A minibinder against the chemotaxis protein CheW

The starting design was a 93-residue minibinder that lay against CheW from Paenibacillus sp. CAA11, pairing backbone to backbone with the target's strands. Nothing was measured in a laboratory: every structure was computed, and every effect was judged from the predicted interface.

Target sequence: MIHDYERGKHMTSLQQSQYIELMVEKEVYAIPIHEIQEIIKMAPVTELPTGHPAVEGITHLRGQLVPVISLRRMFGFSSVLPSKTTRIVIVKLLGKTFGLIADQANRVVYYPQIEPPPSFLGGITGGYFLGIARREEHLIGILRLEELLSDF

Starting binder: NEEELEEELPPVKYYIITVSFMYQDGDSARFLHIEEVVEGGDKRSLPRILRELKELQEEVAEKHKEKVKEEIEEELGYEVEVKIYTPGEPIFQ

Backbone model:
């Protein structure tokens, strides 16, 4: 990460980072790798009555209860049964640990060019993105987890 | 000449280099992140700065790899392969 110059501010942290690419339905998103503690295969989830439809419930990870949030539900896609490629991406944010269910999470990449997010991307407010990258023919939303997870 | 300098990026004073190590523990791919502050050189263009960053990330990763492996194995109580993660490679396989 490049520190302390104004002209490099937009290129520093995002362009230096490695990312985990996530598949949710047919869309590709990304999370900076340093926000991820661990990626696990789908594990049993205990449902809880909650007010938020995206929360699947909780799972137990090495003595810790971890709330598990469905990215499909968060982004307005239909729910599906877990598959062999379904992953829970464990992130730590603001002292809390969350699991994010994605259809796939198995590729680490660099992005040489990152653009500012639009007002909306695929019906999702641009405030939920740090930026937009392009790889092959995919337009990739780099998730801003602090905003995406702010209700939890 | 002075106006051309106004269009270039200022030299980077120092970098905060983040390197991520990955190891498998059962059904988990677990990550350990290392941060190191490194003085920058005289690079002033974006492509040269990005090349310097990549080289520094590789150097920091190699510098720490053996110690990181020892710490992970001490915590786990058994030997594991620790990877400096290479973009494009699958995490599980």
């Amino acid at each position: 990460m490049i520190h302390d110059y104004e002209r490099g501010k937009h290129m520093t942290s995002l362009q230096q980072s490695q990312y985990i690419e996530l598949m949710v339905e047919k869309e590709v998103y990304a999370i900076p790798i340093h926000e991820i503690q661990e990626i696990i295969k789908m594990a049993p989830v205990t449902e809880l009555p909650t007010g938020h439809p995206a929360v699947e419930g909780i799972t137990h990870l090495r003595g810790q209860l971890v709330p598990v949030i469905s990215l499909r539900r968060m982004f307005g896609f239909s729910s599906v049964l877990p598959s062999k490629t379904t992953r829970i991406v464990i992130v730590k944010l603001l002292g809390k640990t969350f699991g994010l269910i994605a259809d796939q999470a198995n590729r680490v990449v660099y992005y040489p060019q990152i653009e500012p997010p639009p007002s909306f991307l695929g019906g999702i407010t641009g405030g939920y993105f740090l930026g937009i990258a392009r790889r092959e023919e995919h337009l990739i939303g780099i998730l801003r987890l602090e905003e995406l997870l702010s209700d939890f | 000449n002075e106006e051309e300098l106004e269009e270039e990026l200022p030299p980077v004073k120092y970098y905060i280099i983040t390197v991520s190590f990955m190891y498998q523990d059962g059904d988990s791919a677990r990550f350990l992140h290392i941060e190191e502050v490194v003085e920058g050189g005289d690079k002033r263009s974006l492509p040269r700065i990005l090349r310097e960053l990549k080289e520094l990330q590789e150097e920091v990763a190699e510098k720490h790899k053996e110690k990181v492996k020892e710490e992970i194995e001490e915590e786990l109580g058994y030997e594991v392969e620790v990877k400096i993660y290479t973009p494009g490679e699958p995490i599980f396989q």

The binder's second strand paired with target Gln37 and Ile39, while its short third strand and tail ran along target Asn106 and Val108. Its first strand met the target's N-terminus, and its helix touched target Ile2, Gln16 and Tyr110. Each mutant was compared with the parent, meaning the best design up to that point.

For Glu8Ile/Arg30Gln, the predicted change in binding was a large decrease. Binder Glu8, in a loop, had made no steady contact, while Arg30, on the second strand, had packed against target Glu38 close to the like charge of target Arg62. Glutamine could have relieved that repulsion, but it also gave up a positive charge beside an acid. The mutant could not be placed reliably, and neither swap could be blamed alone.

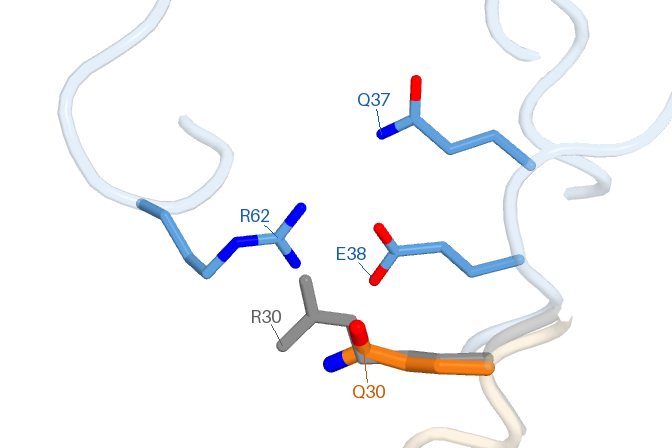
Arg30Gln near target Gln37, Glu38 and Arg62, with the old side chain gray, the new one orange and the target's residues blue. Here and below, any dashes link polar atoms that lie close in one sampled model; the description keeps to bonds found in a majority of the models.

With Tyr14Phe/Leu53Trp, predicted binding went down sharply. Binder Tyr14, on the first strand, had no lasting contact, and Leu53, on the helix, had rested on target Gln16. Tryptophan may have been too bulky there, although the model gave no dependable arrangement in which to check.

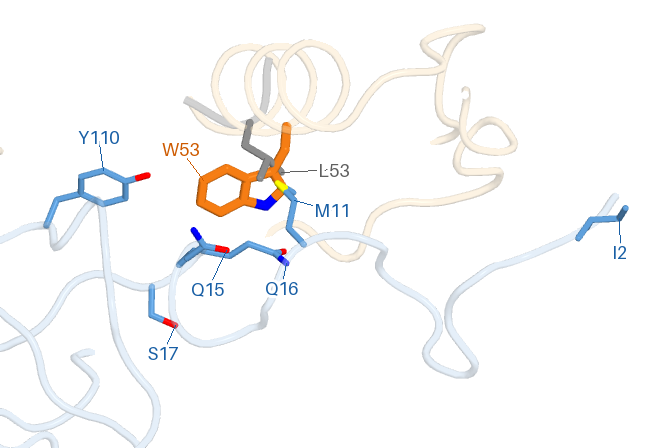
Leu53Trp with target Ile2, Met11, Gln16 and Tyr110.

The predicted effect of Ile16Lys/His33Leu was weaker binding. Binder Ile16 had packed on target Met1 and paired with its backbone. Binder His33, on the second strand, had hydrogen-bonded to the backbone of target Ile33 and Ile36 and leaned on target His34. Leucine's side chain cannot form such bonds, a plausible cost, but the mutant's position was uncertain.

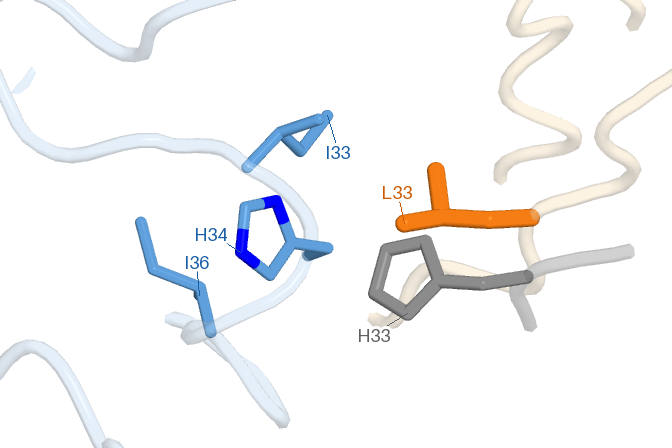
His33Leu beside target Ile33, His34 and Ile36.

For this binder, Ile16Phe was predicted to be roughly neutral. The contacts with target Met1 disappeared, and the new ring only grazed target Gln16. Those contacts therefore seemed dispensable, which cast more suspicion on His33Leu in the preceding mutant.

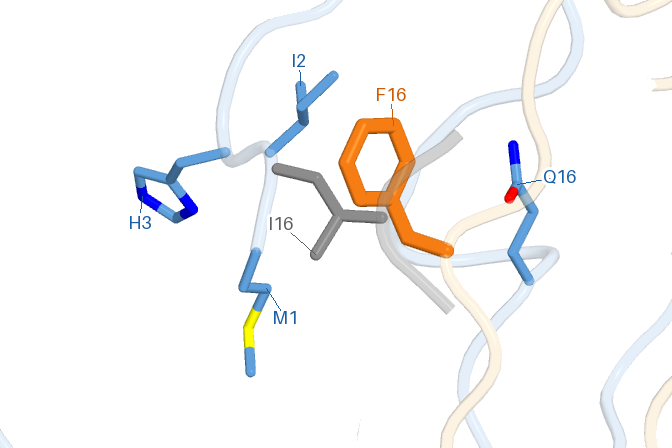
Ile16Phe among target Met1, Ile2, His3 and Gln16.

With His33Arg, the binder was expected to bind far less tightly, and no convincing complex emerged. Arginine can donate hydrogen bonds, but it is long, flexible and charged. The backbone of target Ile33 and Ile36 apparently suited histidine's compact polar ring much better. The starting design remained the parent.

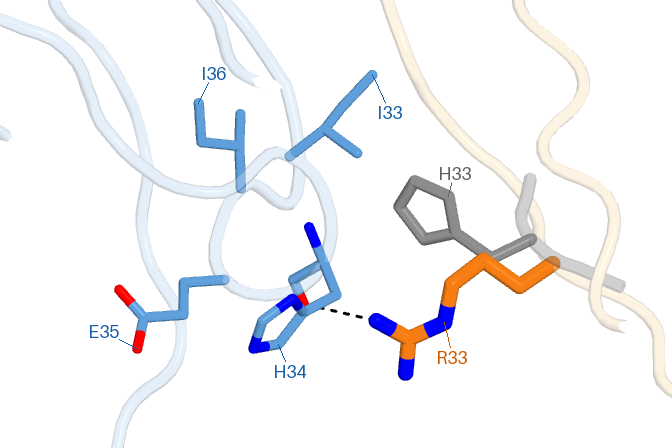
His33Arg beside target residues Ile33 to Ile36.

The computed change for Ile16His/Tyr85Pro was a large increase in binding, and this mutant became the parent. Binder His16 had no steady contact in place of those with target Met1. In the loop before the third strand, Pro85 kept tyrosine's backbone hydrogen bond to target Gln18 and its packing on Val108, and also reached target Ile33. Binder Phe92 gained target Ile40. Proline may have stiffened the loop in a useful shape, though the two swaps were never separated.

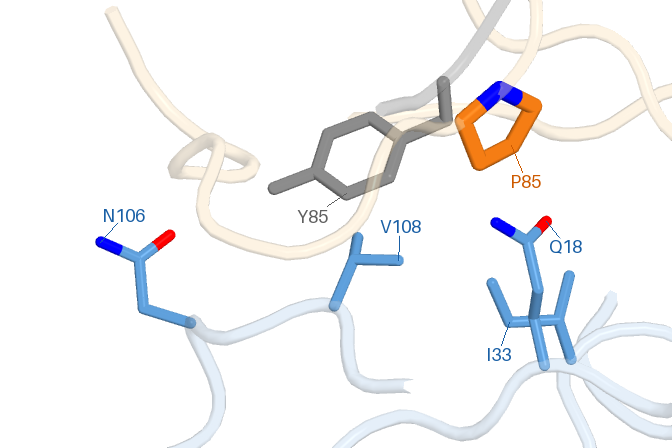
Tyr85Pro with target Gln18, Ile33, Asn106 and Val108.

Predicted binding went up with Pro87Asp, which was carried forward. In the same loop, the proline had packed on target Val109 and Tyr110. Aspartate stayed against Tyr110, hydrogen-bonded to its backbone and formed a salt bridge with target Arg135. Binder Glu89 also gained a backbone bond to target Val108. These polar contacts probably outweighed the loss of backbone bonds to target Asn106 and of binder Pro85's contact with target Ile33.

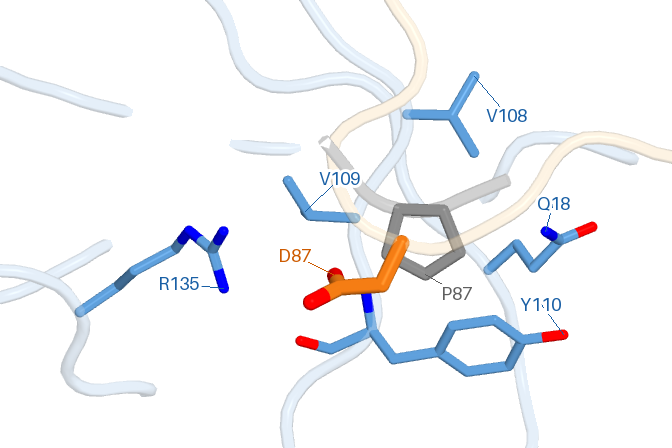
Pro87Asp with target Val108, Val109, Tyr110 and Arg135.

Ala29Val/Gln57Phe was expected to strengthen binding, and it became the next parent. Binder Val29 retained alanine's backbone pairing with target Ile39. On the helix, Phe57 gave up glutamine's hydrogen bond to the backbone of target Gln16 and found no steady partner. Binder Ser28 gained packing on target Glu38, and Leu53 on target Ile2, while the salt bridge to target Arg135 vanished. Valine's preference for strands may have helped, but the contacts did not clearly explain the gain.

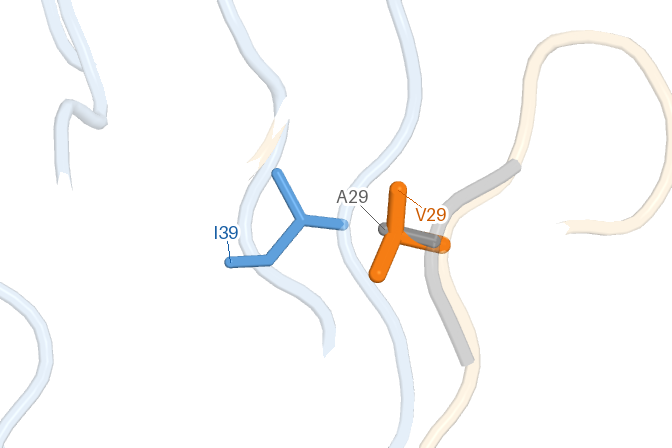
Ala29Val opposite target Ile39.

In the model, Met22His/Phe31Tyr hindered binding. Binder position 22, on the first strand, lost a faint contact with target Val108. Tyr31 kept phenylalanine's packing on target Ile33, Ile36, Gln37 and Ile39 and its backbone bond to Gln37, although binder His33 no longer packed on target Ile33. A hydroxyl may have been unwelcome among those isoleucines, but the histidine swap could also have been responsible.

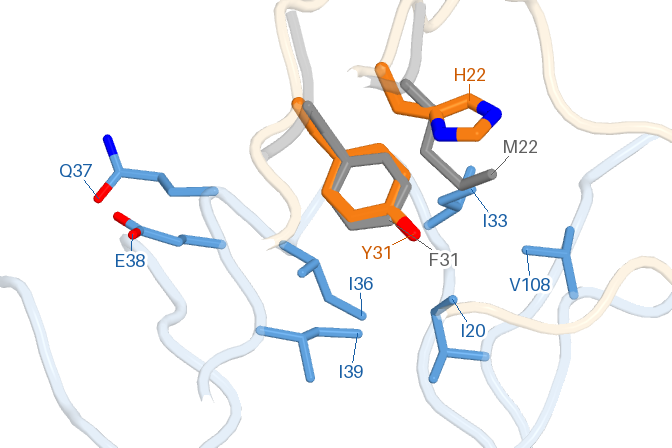
Met22His/Phe31Tyr with target Ile20, Ile33, Ile36, Gln37, Ile39 and Val108.

With Ile91Glu/Phe92Asp, the binder was expected to hold on much less tightly. In its tail, Ile91 had packed on target Ile20, Ile39, Asn106 and Arg107 and shared a backbone bond with Asn106. Phe92 had covered target Ile39, Ile40, Lys41 and Arg87. The binder now sat differently, with Glu91 making no steady contact and Asp92 only brushing target Val108. Despite the nearby positive charges, this patch seemed to need hydrophobic cover.

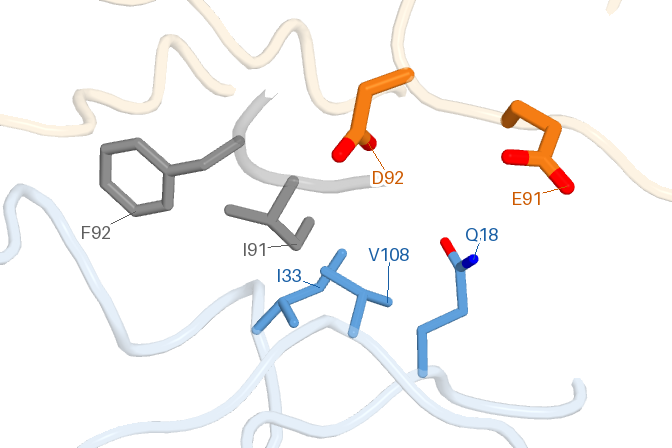
Ile91Glu/Phe92Asp with target Gln18, Ile33 and Val108, the old binder laid onto the new pose.

For Thr86Glu/Phe92Met, the calculation showed essentially no change in binding, and the parent was kept. Binder Glu86, like threonine, scarcely reached target Val108. Met92 held on to target Ile39 and Arg87 while losing Ile40 and Lys41, suggesting that a flexible hydrophobic side chain could stand in for the ring.

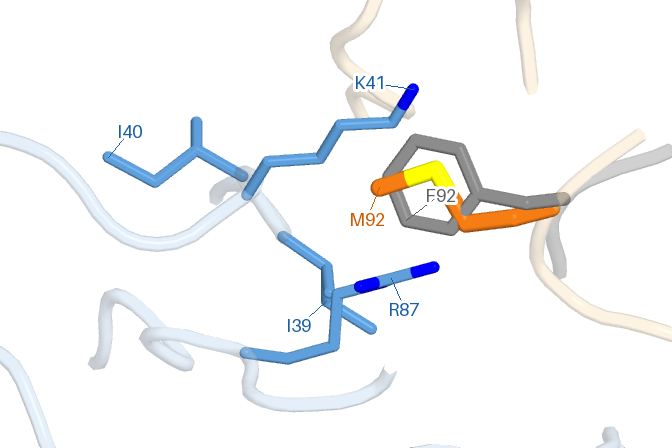
Phe92Met with target Ile39, Ile40, Lys41 and Arg87.

Modelled binding fell with Phe57Leu/Pro85Ser. Binder Leu57 made only a glancing contact with target Gln18. Ser85 still packed on target Val108 and hydrogen-bonded to Gln18, but the binder shifted, and its helix lost packing on target Ile2 and Gln16. A loop loosened by the removal of proline was one possible cause.

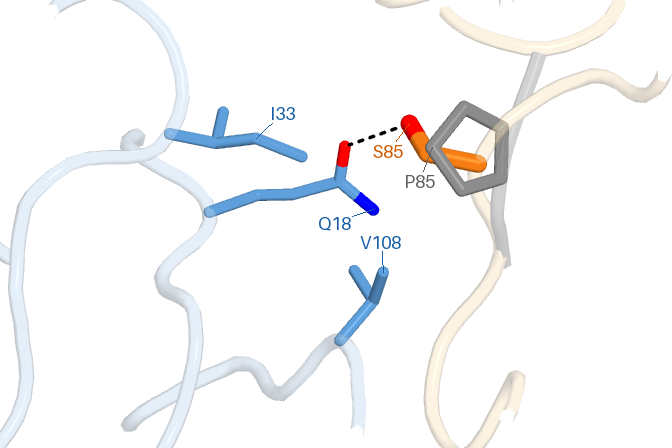
Pro85Ser with target Gln18, Ile33 and Val108.

The computed effect of Leu53Phe/Pro85Thr was much weaker binding. Binder Phe53 lost leucine's contact with target Ile2, and Thr85 merely packed on target Gln18, without the backbone bond or the Val108 contact. The binder moved, and its His33 lost the hydrogen bond to target Ile33. Both an aromatic at 53 and the loss of Pro85 echoed earlier setbacks, so either could have mattered.

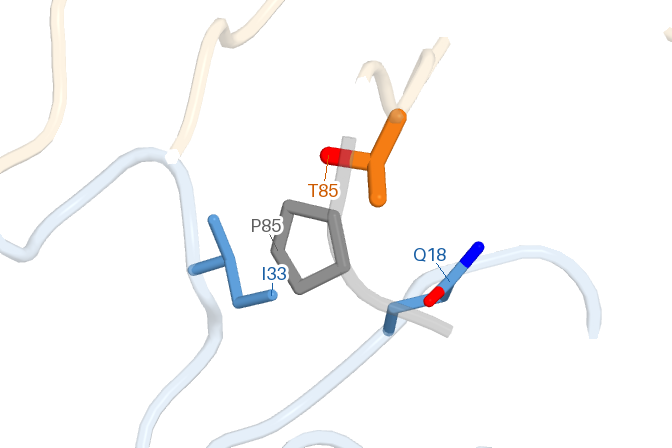
Pro85Thr with target Gln18 and Ile33, the old binder laid onto the new pose.

Val19Ala/Glu89Lys was predicted to hinder binding. Binder position 19, on the first strand, had no steady contact before or after, and Lys89, on the third, kept the backbone bond to target Val108. Yet the binder shifted, parting its helix from target Ile2 and Gln16 and its Asp87 from packing on target Tyr110. Neither swap's own contacts accounted for this.

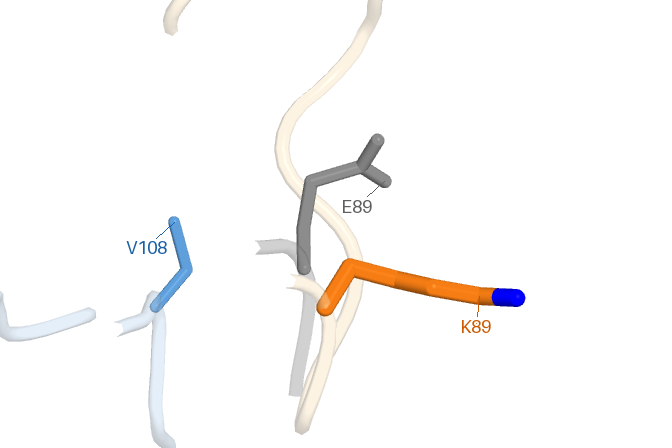
Glu89Lys beside target Val108.

With Glu89Lys/Ile91Thr, the binder was expected to bind far less tightly. Its Lys89 lost the backbone bond and only skimmed target Gln18 and Val108, while Thr91 kept none of isoleucine's contacts. As the binder shifted, its hydrogen bonds to target Ile33 and Gln18 also broke. Since Lys89 had stayed paired in the previous mutant, the smaller, polar threonine probably added to the damage.

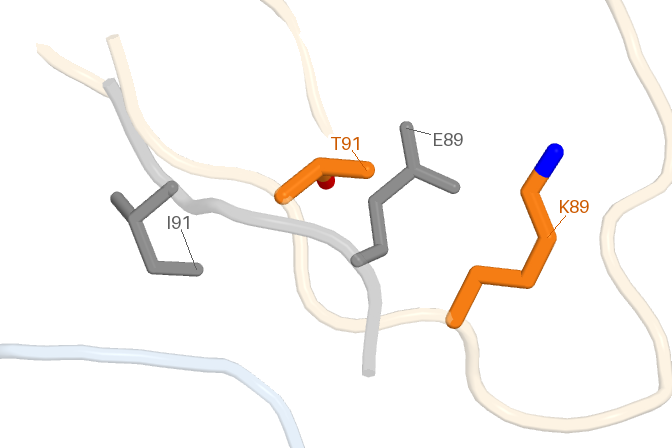
Glu89Lys/Ile91Thr, with the old binder laid onto the new pose and no target residue close enough to draw.

The best design overall carried Ile16His/Ala29Val/Gln57Phe/Tyr85Pro/Pro87Asp. Its interface was modelled with confidence, and its predicted binding was far better than that of the starting design.

Final binder: NEEELEEELPPVKYYHITVSFMYQDGDSVRFLHIEEVVEGGDKRSLPRILRELKELFEEVAEKHKEKVKEEIEEELGYEVEVKIPTDGEPIFQ

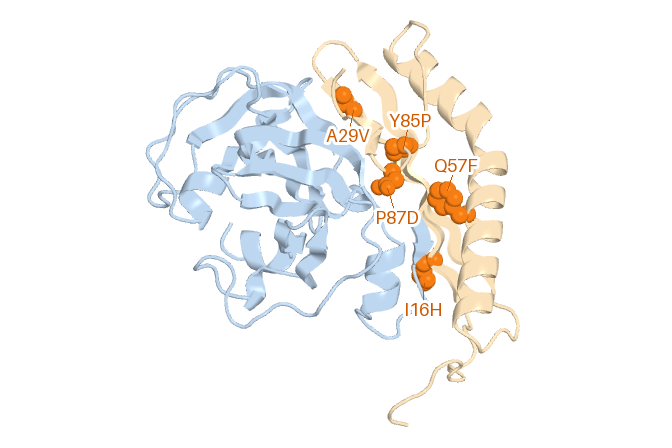
The final complex, with the target pale blue, the binder pale orange and the side chains that differ from the start shown as orange spheres.

The predictions favored a binder that paired with two stretches of target backbone, Gln37 to Ile39 and Asn106 to Val108, and covered the neighboring isoleucines. On the binder, that meant an unhydroxylated ring at 31, isoleucine at 91 and phenylalanine or methionine at 92. They also favored His33 for bonding to the target's backbone, Asp87 beside target Tyr110 and, less certainly, Pro85, Arg30 and Leu53. Binder position 16 appeared tolerant. The clearest things to avoid were arginine at 33 and an acidic pair at 91 and 92. Threonine at 91, lysine at 89 and aromatics at 53 were also disfavored, though each was tried only alongside another swap.